Swaps in a minibinder against a Rap1a immunity protein

The target was a Rap1a immunity protein domain-containing protein from Alphaproteobacteria, and the sequence used may be just one domain of it.

Target sequence: MPVSPHLPRALLFGAALIATSALPGHAQPAPPENWPAIKCERYTKAYGEALSKLGRKGLSPDFLDAHQAFLASGCSIKGEVCPRSAEELNLANVMVVMGMNQGMASTFMPFACPKR

Starting minibinder, 94 residues: SEVEDRLTELLRRGENDRAAALARRNPRVALRFARRLARRNGGSVSISRFPDYDAYVVTFDRGDRVYPLLIDPDDLALIAIYAYQLYAGDRALQ

Folding the sequences together gives this model.
């Protein structure tokens, strides 16, 4: 029986212990000039942490290469990272949940497959 | 239903934590909400059991591509939030 983790609740109970963002503020500033770059930087950091925790077992070269191309594009080439294996699906789920907990829309994440 | 209308209102306002809590209390409604939203936007949602895992694979068909997501049976609320952003978020802003 594969030892796959159950879908890890531990992934992401909102684990971000970003304790406080009570920096005063400006409730709704204009978007920063580099907002896409900042979002991509946060996603890239989270991806490195997820790889470190989950390991690379079961992650195909095609999946890893497509994800790297997404990152290298500044997170702009979307819909080209197709998770197929259990490990790829799990990593994709981890990234989606972490991203949405940090305010990224589901459409920001690159995971999608062609219809065949 | 009244729950689906409330989910829509919460998600439209960006109150994702409240929407998640409501969806967790109403998991069958969360799936129905996602399927209805997909149909209204030319897509569909399918769900299947992943062998050997205690998990579901939920596939969101958006017409041009499919978006497979592995979902913990204890957190089906994610289906509603993800579907709203995938299908309705394009219409609002993105």
């Amino acid at each position: 029986m594969p030892v796959s983790p159950h879908l890890p609740r531990a992934l992401l109970f909102g684990a971000a212990l970003i304790a406080t963002s009570a920096l005063p503020g400006h409730a709704q500033p204009a978007p920063p000039e580099n907002w896409p770059a900042i979002k991509c930087e946060r996603y890239t950091k989270a991806y490195g942490e997820a790889l470190s925790k989950l390991g690379r077992k079961g992650l195909s070269p095609d999946f890893l290469d497509a994800h790297q191309a997404f990152l290298a594009s500044g997170c702009s080439i979307k819909g080209e990272v197709c998770p197929r294996s259990a490990e790829e699906l799990n990593l994709a789920n981890v990234m989606v949940v972490m991203g949405m907990n940090q305010g990224m829309a589901s459409t920001f994440m690159p995971f999608a497959c062609p219809k065949r | 239903s009244e729950v689906e209308d409330r989910l829509t209102e919460l998600l439209r306002r960006g109150e994702n934590d409240r929407a998640a809590a409501l969806a967790r209390r109403n998991p069958r409604v969360a799936l129905r909400f996602a399927r209805r939203l997909a149909r209204r936007n030319g897509g569909s949602v399918s769900i299947s059991r992943f062998p050997d895992y205690d998990a579901y694979v939920v596939t969101f068909d958006r017409g041009d591509r499919v978006y497979p997501l592995l979902i913990d049976p204890d957190d089906l609320a994610l289906i509603a939030i993800y579907a709203y952003q995938l299908y309705a978020g394009d219409r609002a802003l993105q």

The site on the target combined helical residues, including A86, L89, N90, N93, V96, M100 and S106, with loops carrying G79, E80, P83 and the stretch from F111 to K115. The starting binder met it with its third strand (V66 to L70), nearby loops and its fourth helix. All complexes described here were modelled, and every binding outcome is a prediction drawn from them, not a measurement. The starting design served as the first lead.

The first candidate, R65->M, left the modelled interaction about as strong as before. In a binder loop, R65 had formed a salt bridge with target E80, hydrogen-bonded to the G79 backbone and rested against G79 and A112. Methionine gave up the polar bonds but, in a shifted pose, lay along E80, A112, C113 and P114. Its long, flexible chain may have made up the difference through packing. The swap was not kept.

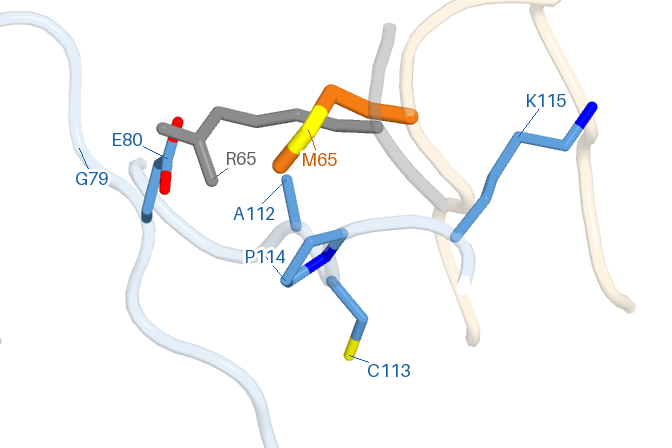
R65->M beside target G79, E80 and A112 to K115, with the old side chain gray, the new one orange and target residues blue. Only one of the repeated predictions is pictured each time, with dashes for its possible hydrogen bonds; only those that persist from model to model count as bonds in the text.

With Y53->F/A55->G/Y82->I/Q85->K, the modelled interaction became far weaker. In the current lead, loop residue Y53 touched target A86, while A55 had no regular partner. On the fourth helix, Y82 lay against target V96 and S106, and Q85 met A105 and hydrogen-bonded to the S106 backbone. The candidate had no reliable placement on the target, so its contacts could not be read and no single swap could be blamed.

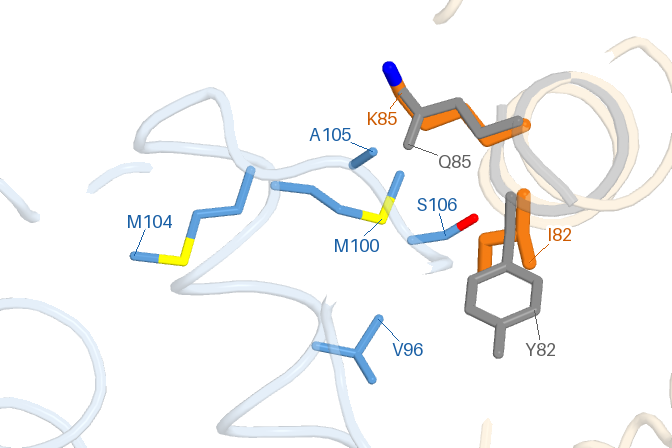
Q85->K and Y82->I, laid onto the earlier design's pose, near target V96, M100, M104, A105 and S106.

Y67->I also weakened the modelled interaction greatly. The tyrosine, on the binder's third strand, had covered target A112, and with isoleucine the binder found no dependable pose. A broad ring may cover this small residue in a way that a shorter, branched chain cannot.

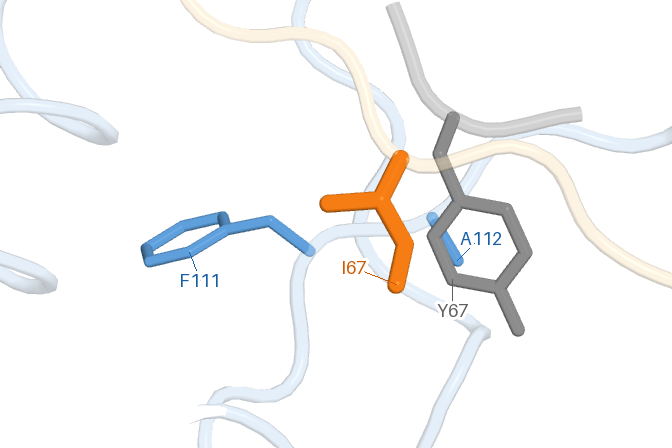
Y67->I with target F111 and A112.

R65->I made the modelled interaction much weaker. Of the arginine's target partners G79, E80 and A112, isoleucine retained only A112. The pose moved, and new contacts from binder D61, D64 and V66 to target K115 did not compensate. Since methionine had been tolerated, the trouble was probably limited reach or branching near the backbone, more than the missing charge.

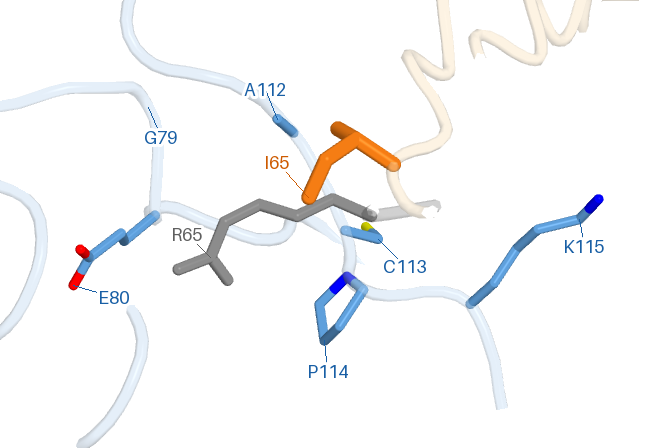
R65->I with target G79, E80 and A112 to K115.

A large drop in the modelled interaction followed L86->F. Binder L86, on the fourth helix, had hydrogen-bonded through its backbone to target S106, which the phenylalanine only grazed. The binder shifted, gaining contacts with target K115 and M100 but separating L69 from target V96, L70 from N90 and Y82 from S106. The ring may have fitted poorly enough to disturb how helix and strand sat together.

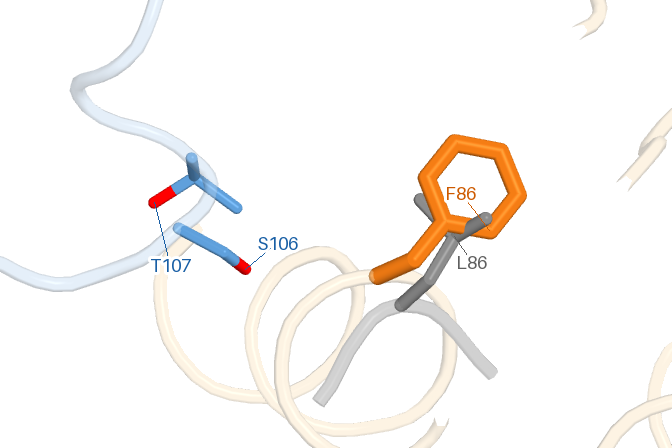
L86->F near target S106 and T107.

Y53->R strengthened the modelled interaction. The tyrosine had rested on target A86, whereas arginine reached from the same binder loop to hydrogen-bond with N90. A long hydrogen-bond donor plausibly suited the asparagine's amide. Elsewhere, binder D61 gained packing against target K115, and F50 lost its contact with L89. This candidate became the current lead, and R53 was carried forward.

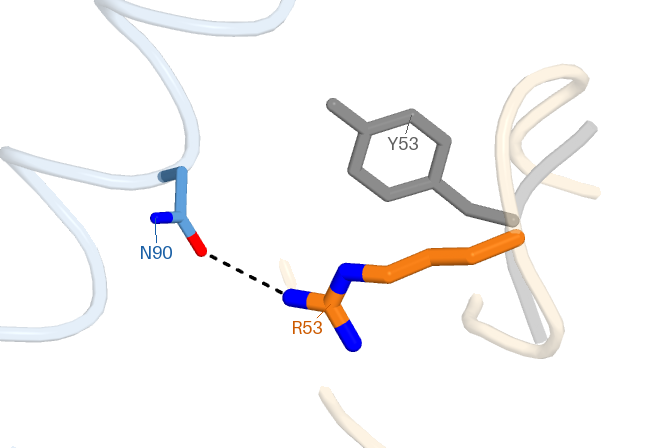
Y53->R and target N90, with the old binder laid onto the new pose.

Against that lead, R13->N/G14->Q/R65->Q/L86->I gave a far weaker modelled interaction. Binder position 13 had no lasting target contact either way, and position 14 lost a faint one with target Q28. Q65 preserved the G79 hydrogen bond and the packing on G79 and A112, but not the E80 salt bridge. I86 lost the bond to target S106 and merely brushed T107. The binder's strand also loosened at target C113 and N93, and L78 left M100. The cost could not be divided among the swaps.

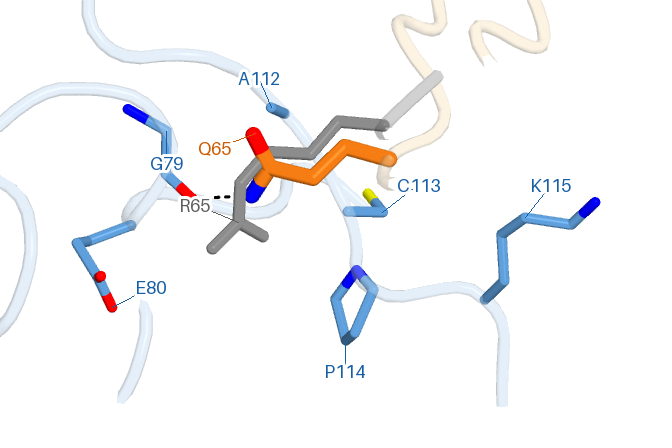
R65->Q with target G79, E80 and A112 to K115.

The modelled interaction got weaker with F50->S. The phenylalanine, in a binder loop, had covered target A86, while serine made no consistent contact. A small polar side chain probably left that nonpolar spot exposed.

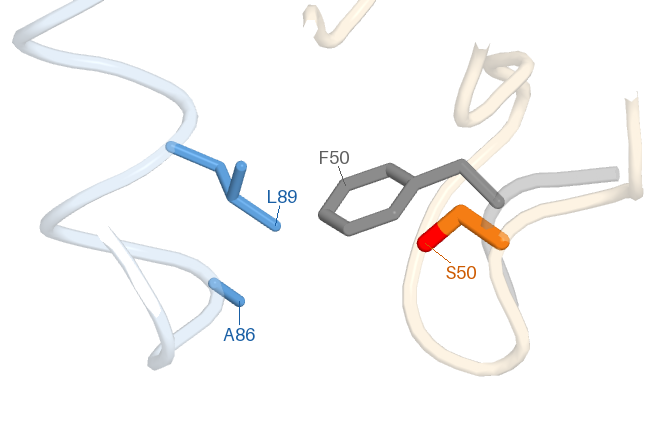
F50->S near target A86 and L89.

N16->L made no real difference to the modelled interaction. On the binder's second helix, asparagine had skimmed target Q28, and leucine skimmed target F13 instead. The position appeared too peripheral to matter much, and the current lead stood.

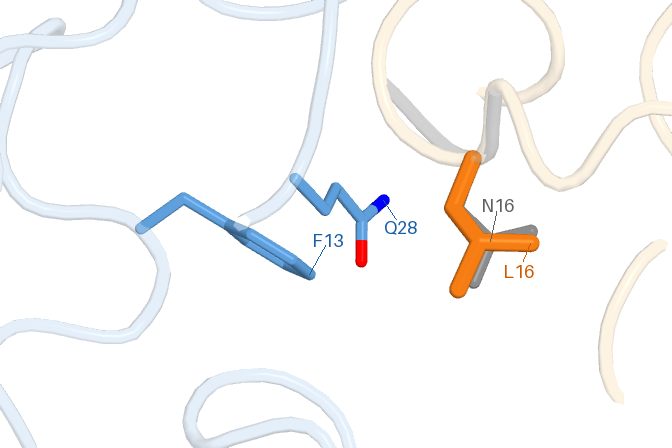
N16->L near target F13 and Q28, with the old binder laid onto the new pose.

G63->D/L70->A/I81->L/Y82->L left the modelled interaction much weaker. Binder D63 gained a backbone hydrogen bond to target K115, but the other swaps all shed contact. On the strand, L70 had packed against target L89, N90 and N93; alanine kept only the L89 packing and the backbone bond to N93. On the helix, L81 hardly reached target M100, where I81 had been seated, and L82 held M100 but lost V96 and S106. Thinner packing across the target's helical surface was a likely cause, though no swap was isolated.

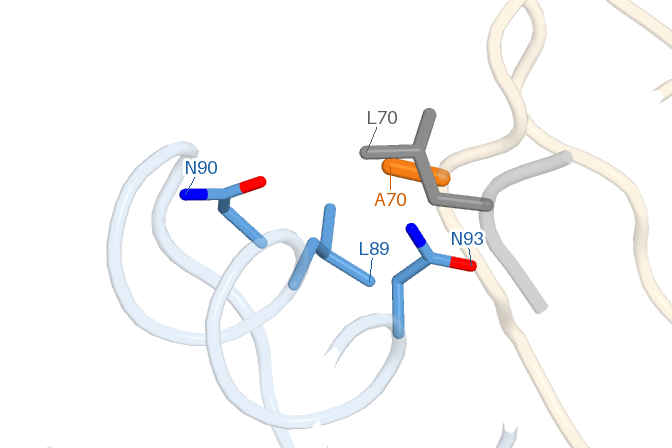
L70->A with target L89, N90 and N93.

After I81->K, the modelled interaction was essentially unchanged. Like isoleucine, the lysine on the binder's fourth helix lay against target M100, and it added a hydrogen bond to that residue's backbone. Its hydrocarbon stem seemed an adequate substitute, but the extra bond brought no evident gain, and the swap was not adopted.

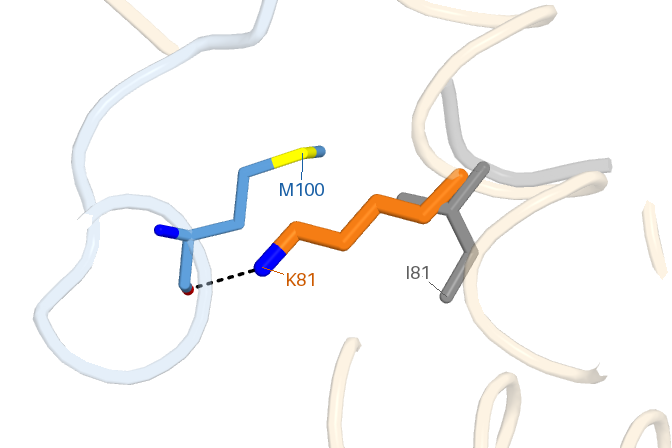
I81->K with target M100.

N16->L/D52->E/A77->G/I79->V produced a stronger modelled interaction. In the binder loop beside R53, D52 had only just reached target A86, and the longer glutamate packed against it. L16 remained in faint contact with target Q28, and positions 77 and 79 on the fourth helix had no steady target partner before or after. D52->E offered the most visible explanation, especially as N16->L alone had been neutral, but indirect effects of the helix swaps could not be excluded. All four were carried into the current lead.

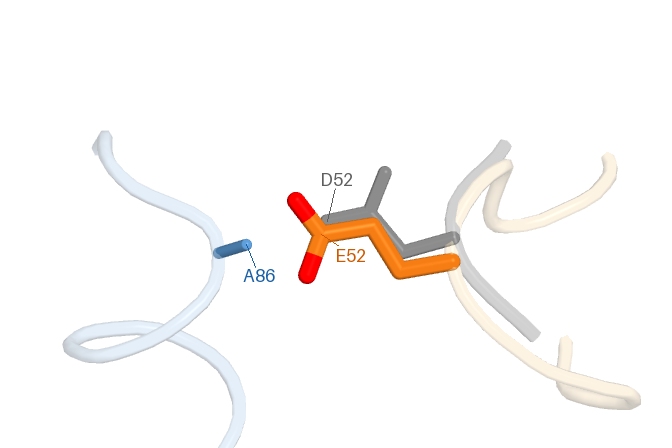
D52->E with target A86.

The modelled interaction weakened sharply with F50->H/D54->N/Q85->E/A88->F. Binder H50 still covered target A86, and positions 54 and 88 stayed without regular contacts. E85 lay on target M100, having lost the glutamine's contact with A105 and its bond to the S106 backbone. Glutamate lacks the amide's hydrogen-bond donor, which may have mattered, although the other swaps could have contributed. The pose shifted, parting binder E15 from target H26 and E52 from A86.

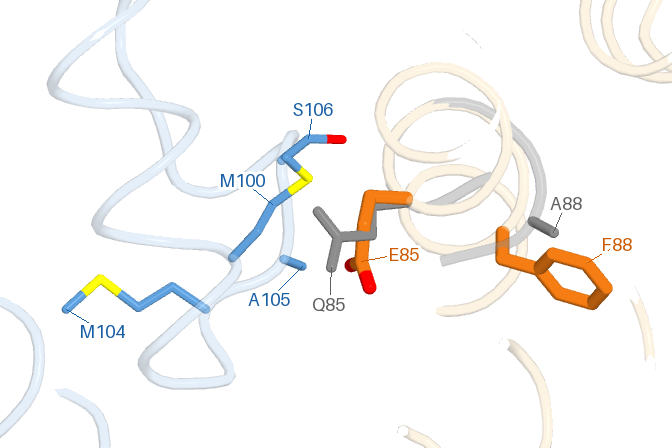
Q85->E and A88->F near target M100, M104, A105 and S106, with the old binder laid onto the new pose.

Y67->V brought a far weaker modelled interaction. Where the strand's tyrosine had packed on target A112, valine scarcely met F111 and A112. The binder moved, gaining contacts at target K115 and S106 but losing those from E15 to H26, E52 to A86 and L69 to V96. As with isoleucine, a branched aliphatic chain seemed unable to stand in for the ring.

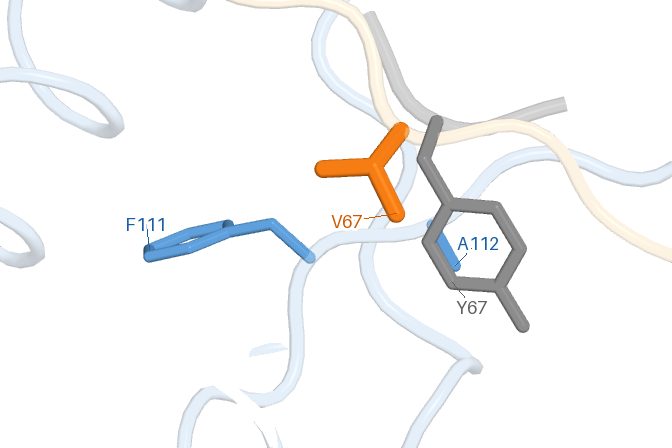
Y67->V with target F111 and A112.

For Y82->L alone, the modelled interaction was much weaker. The tyrosine on the binder's fourth helix had spanned target V96, M100 and S106, with a backbone hydrogen bond to S106; leucine reached only M100. In the altered pose, binder Q85 gained a bond to S106, but L69 left target V96, L70 lost its bond to N93 and E15 left H26. The ring's breadth probably helped seat both helix and strand, consistent with the earlier combinations that had replaced it.

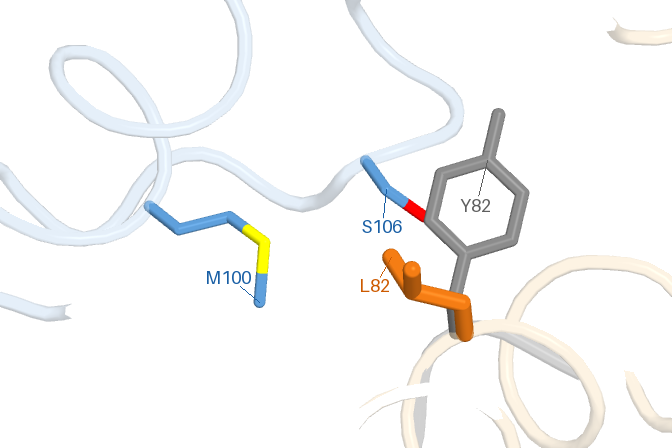
Y82->L near target M100 and S106, with the old binder laid onto the new pose.

L69->Y weakened the modelled interaction. On the binder's strand, leucine had packed on target V96, and tyrosine reached both V96 and S106. The pose shifted, however, and despite gains for binder F50 and Q85, neighbouring L70 lost its packing on target L89 and its backbone bond to N93, while E15 lost H26. The larger side chain may have pushed the strand out of place.

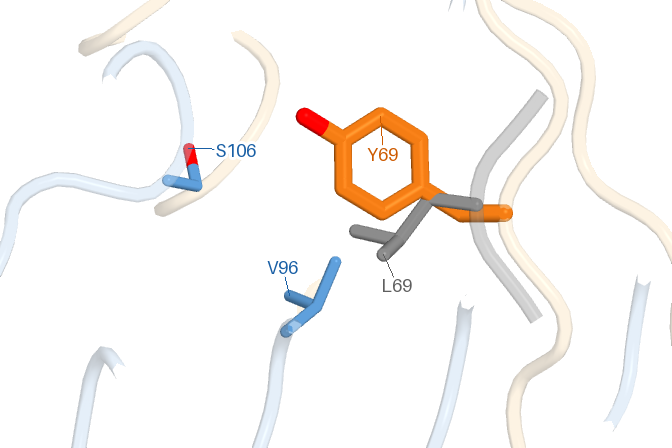
L69->Y with target V96 and S106.

The best design overall carried N16->L/D52->E/Y53->R/A77->G/I79->V. Its modelled interaction was far stronger than that of the start, and its interface was predicted with confidence.

Final sequence: SEVEDRLTELLRRGELDRAAALARRNPRVALRFARRLARRNGGSVSISRFPERDAYVVTFDRGDRVYPLLIDPDDLGLVAIYAYQLYAGDRALQ

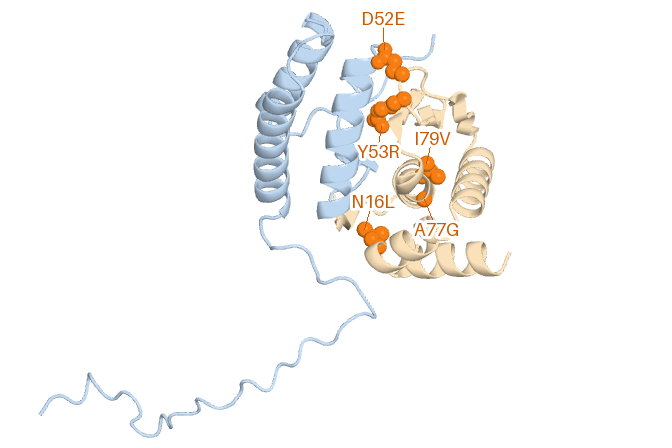
The whole final complex, with the target pale blue, the binder pale orange and side chains that differ from the start as orange spheres.

The predictions favored a closely seated binder strand, with V66 paired backbone to backbone with target C113, Y67 over A112, P68 against P83, L89 and C113, L69 on V96, and L70 along L89, N90 and N93. On the fourth helix, they favored a broad ring at 82 across target V96, M100 and S106, with leucine retained at 86. Glutamine at 85 was supported less directly, and either isoleucine or lysine served at 81 against M100.

In the binder's loops, the models preferred arginine at 53 for target N90, a ring at 50 over A86 and possibly glutamate at 52 beside it. Position 65 suited a long side chain, arginine or methionine, reaching target E80, while D61 kept its salt bridge to K115. The predictions argued against short or branched aliphatic replacements for the tyrosines at 67 and 82, isoleucine at 65, serine at 50, and added aromatic bulk at 69 or 86. Extra contacts with target K115 did not rescue any candidate that lost its hold elsewhere.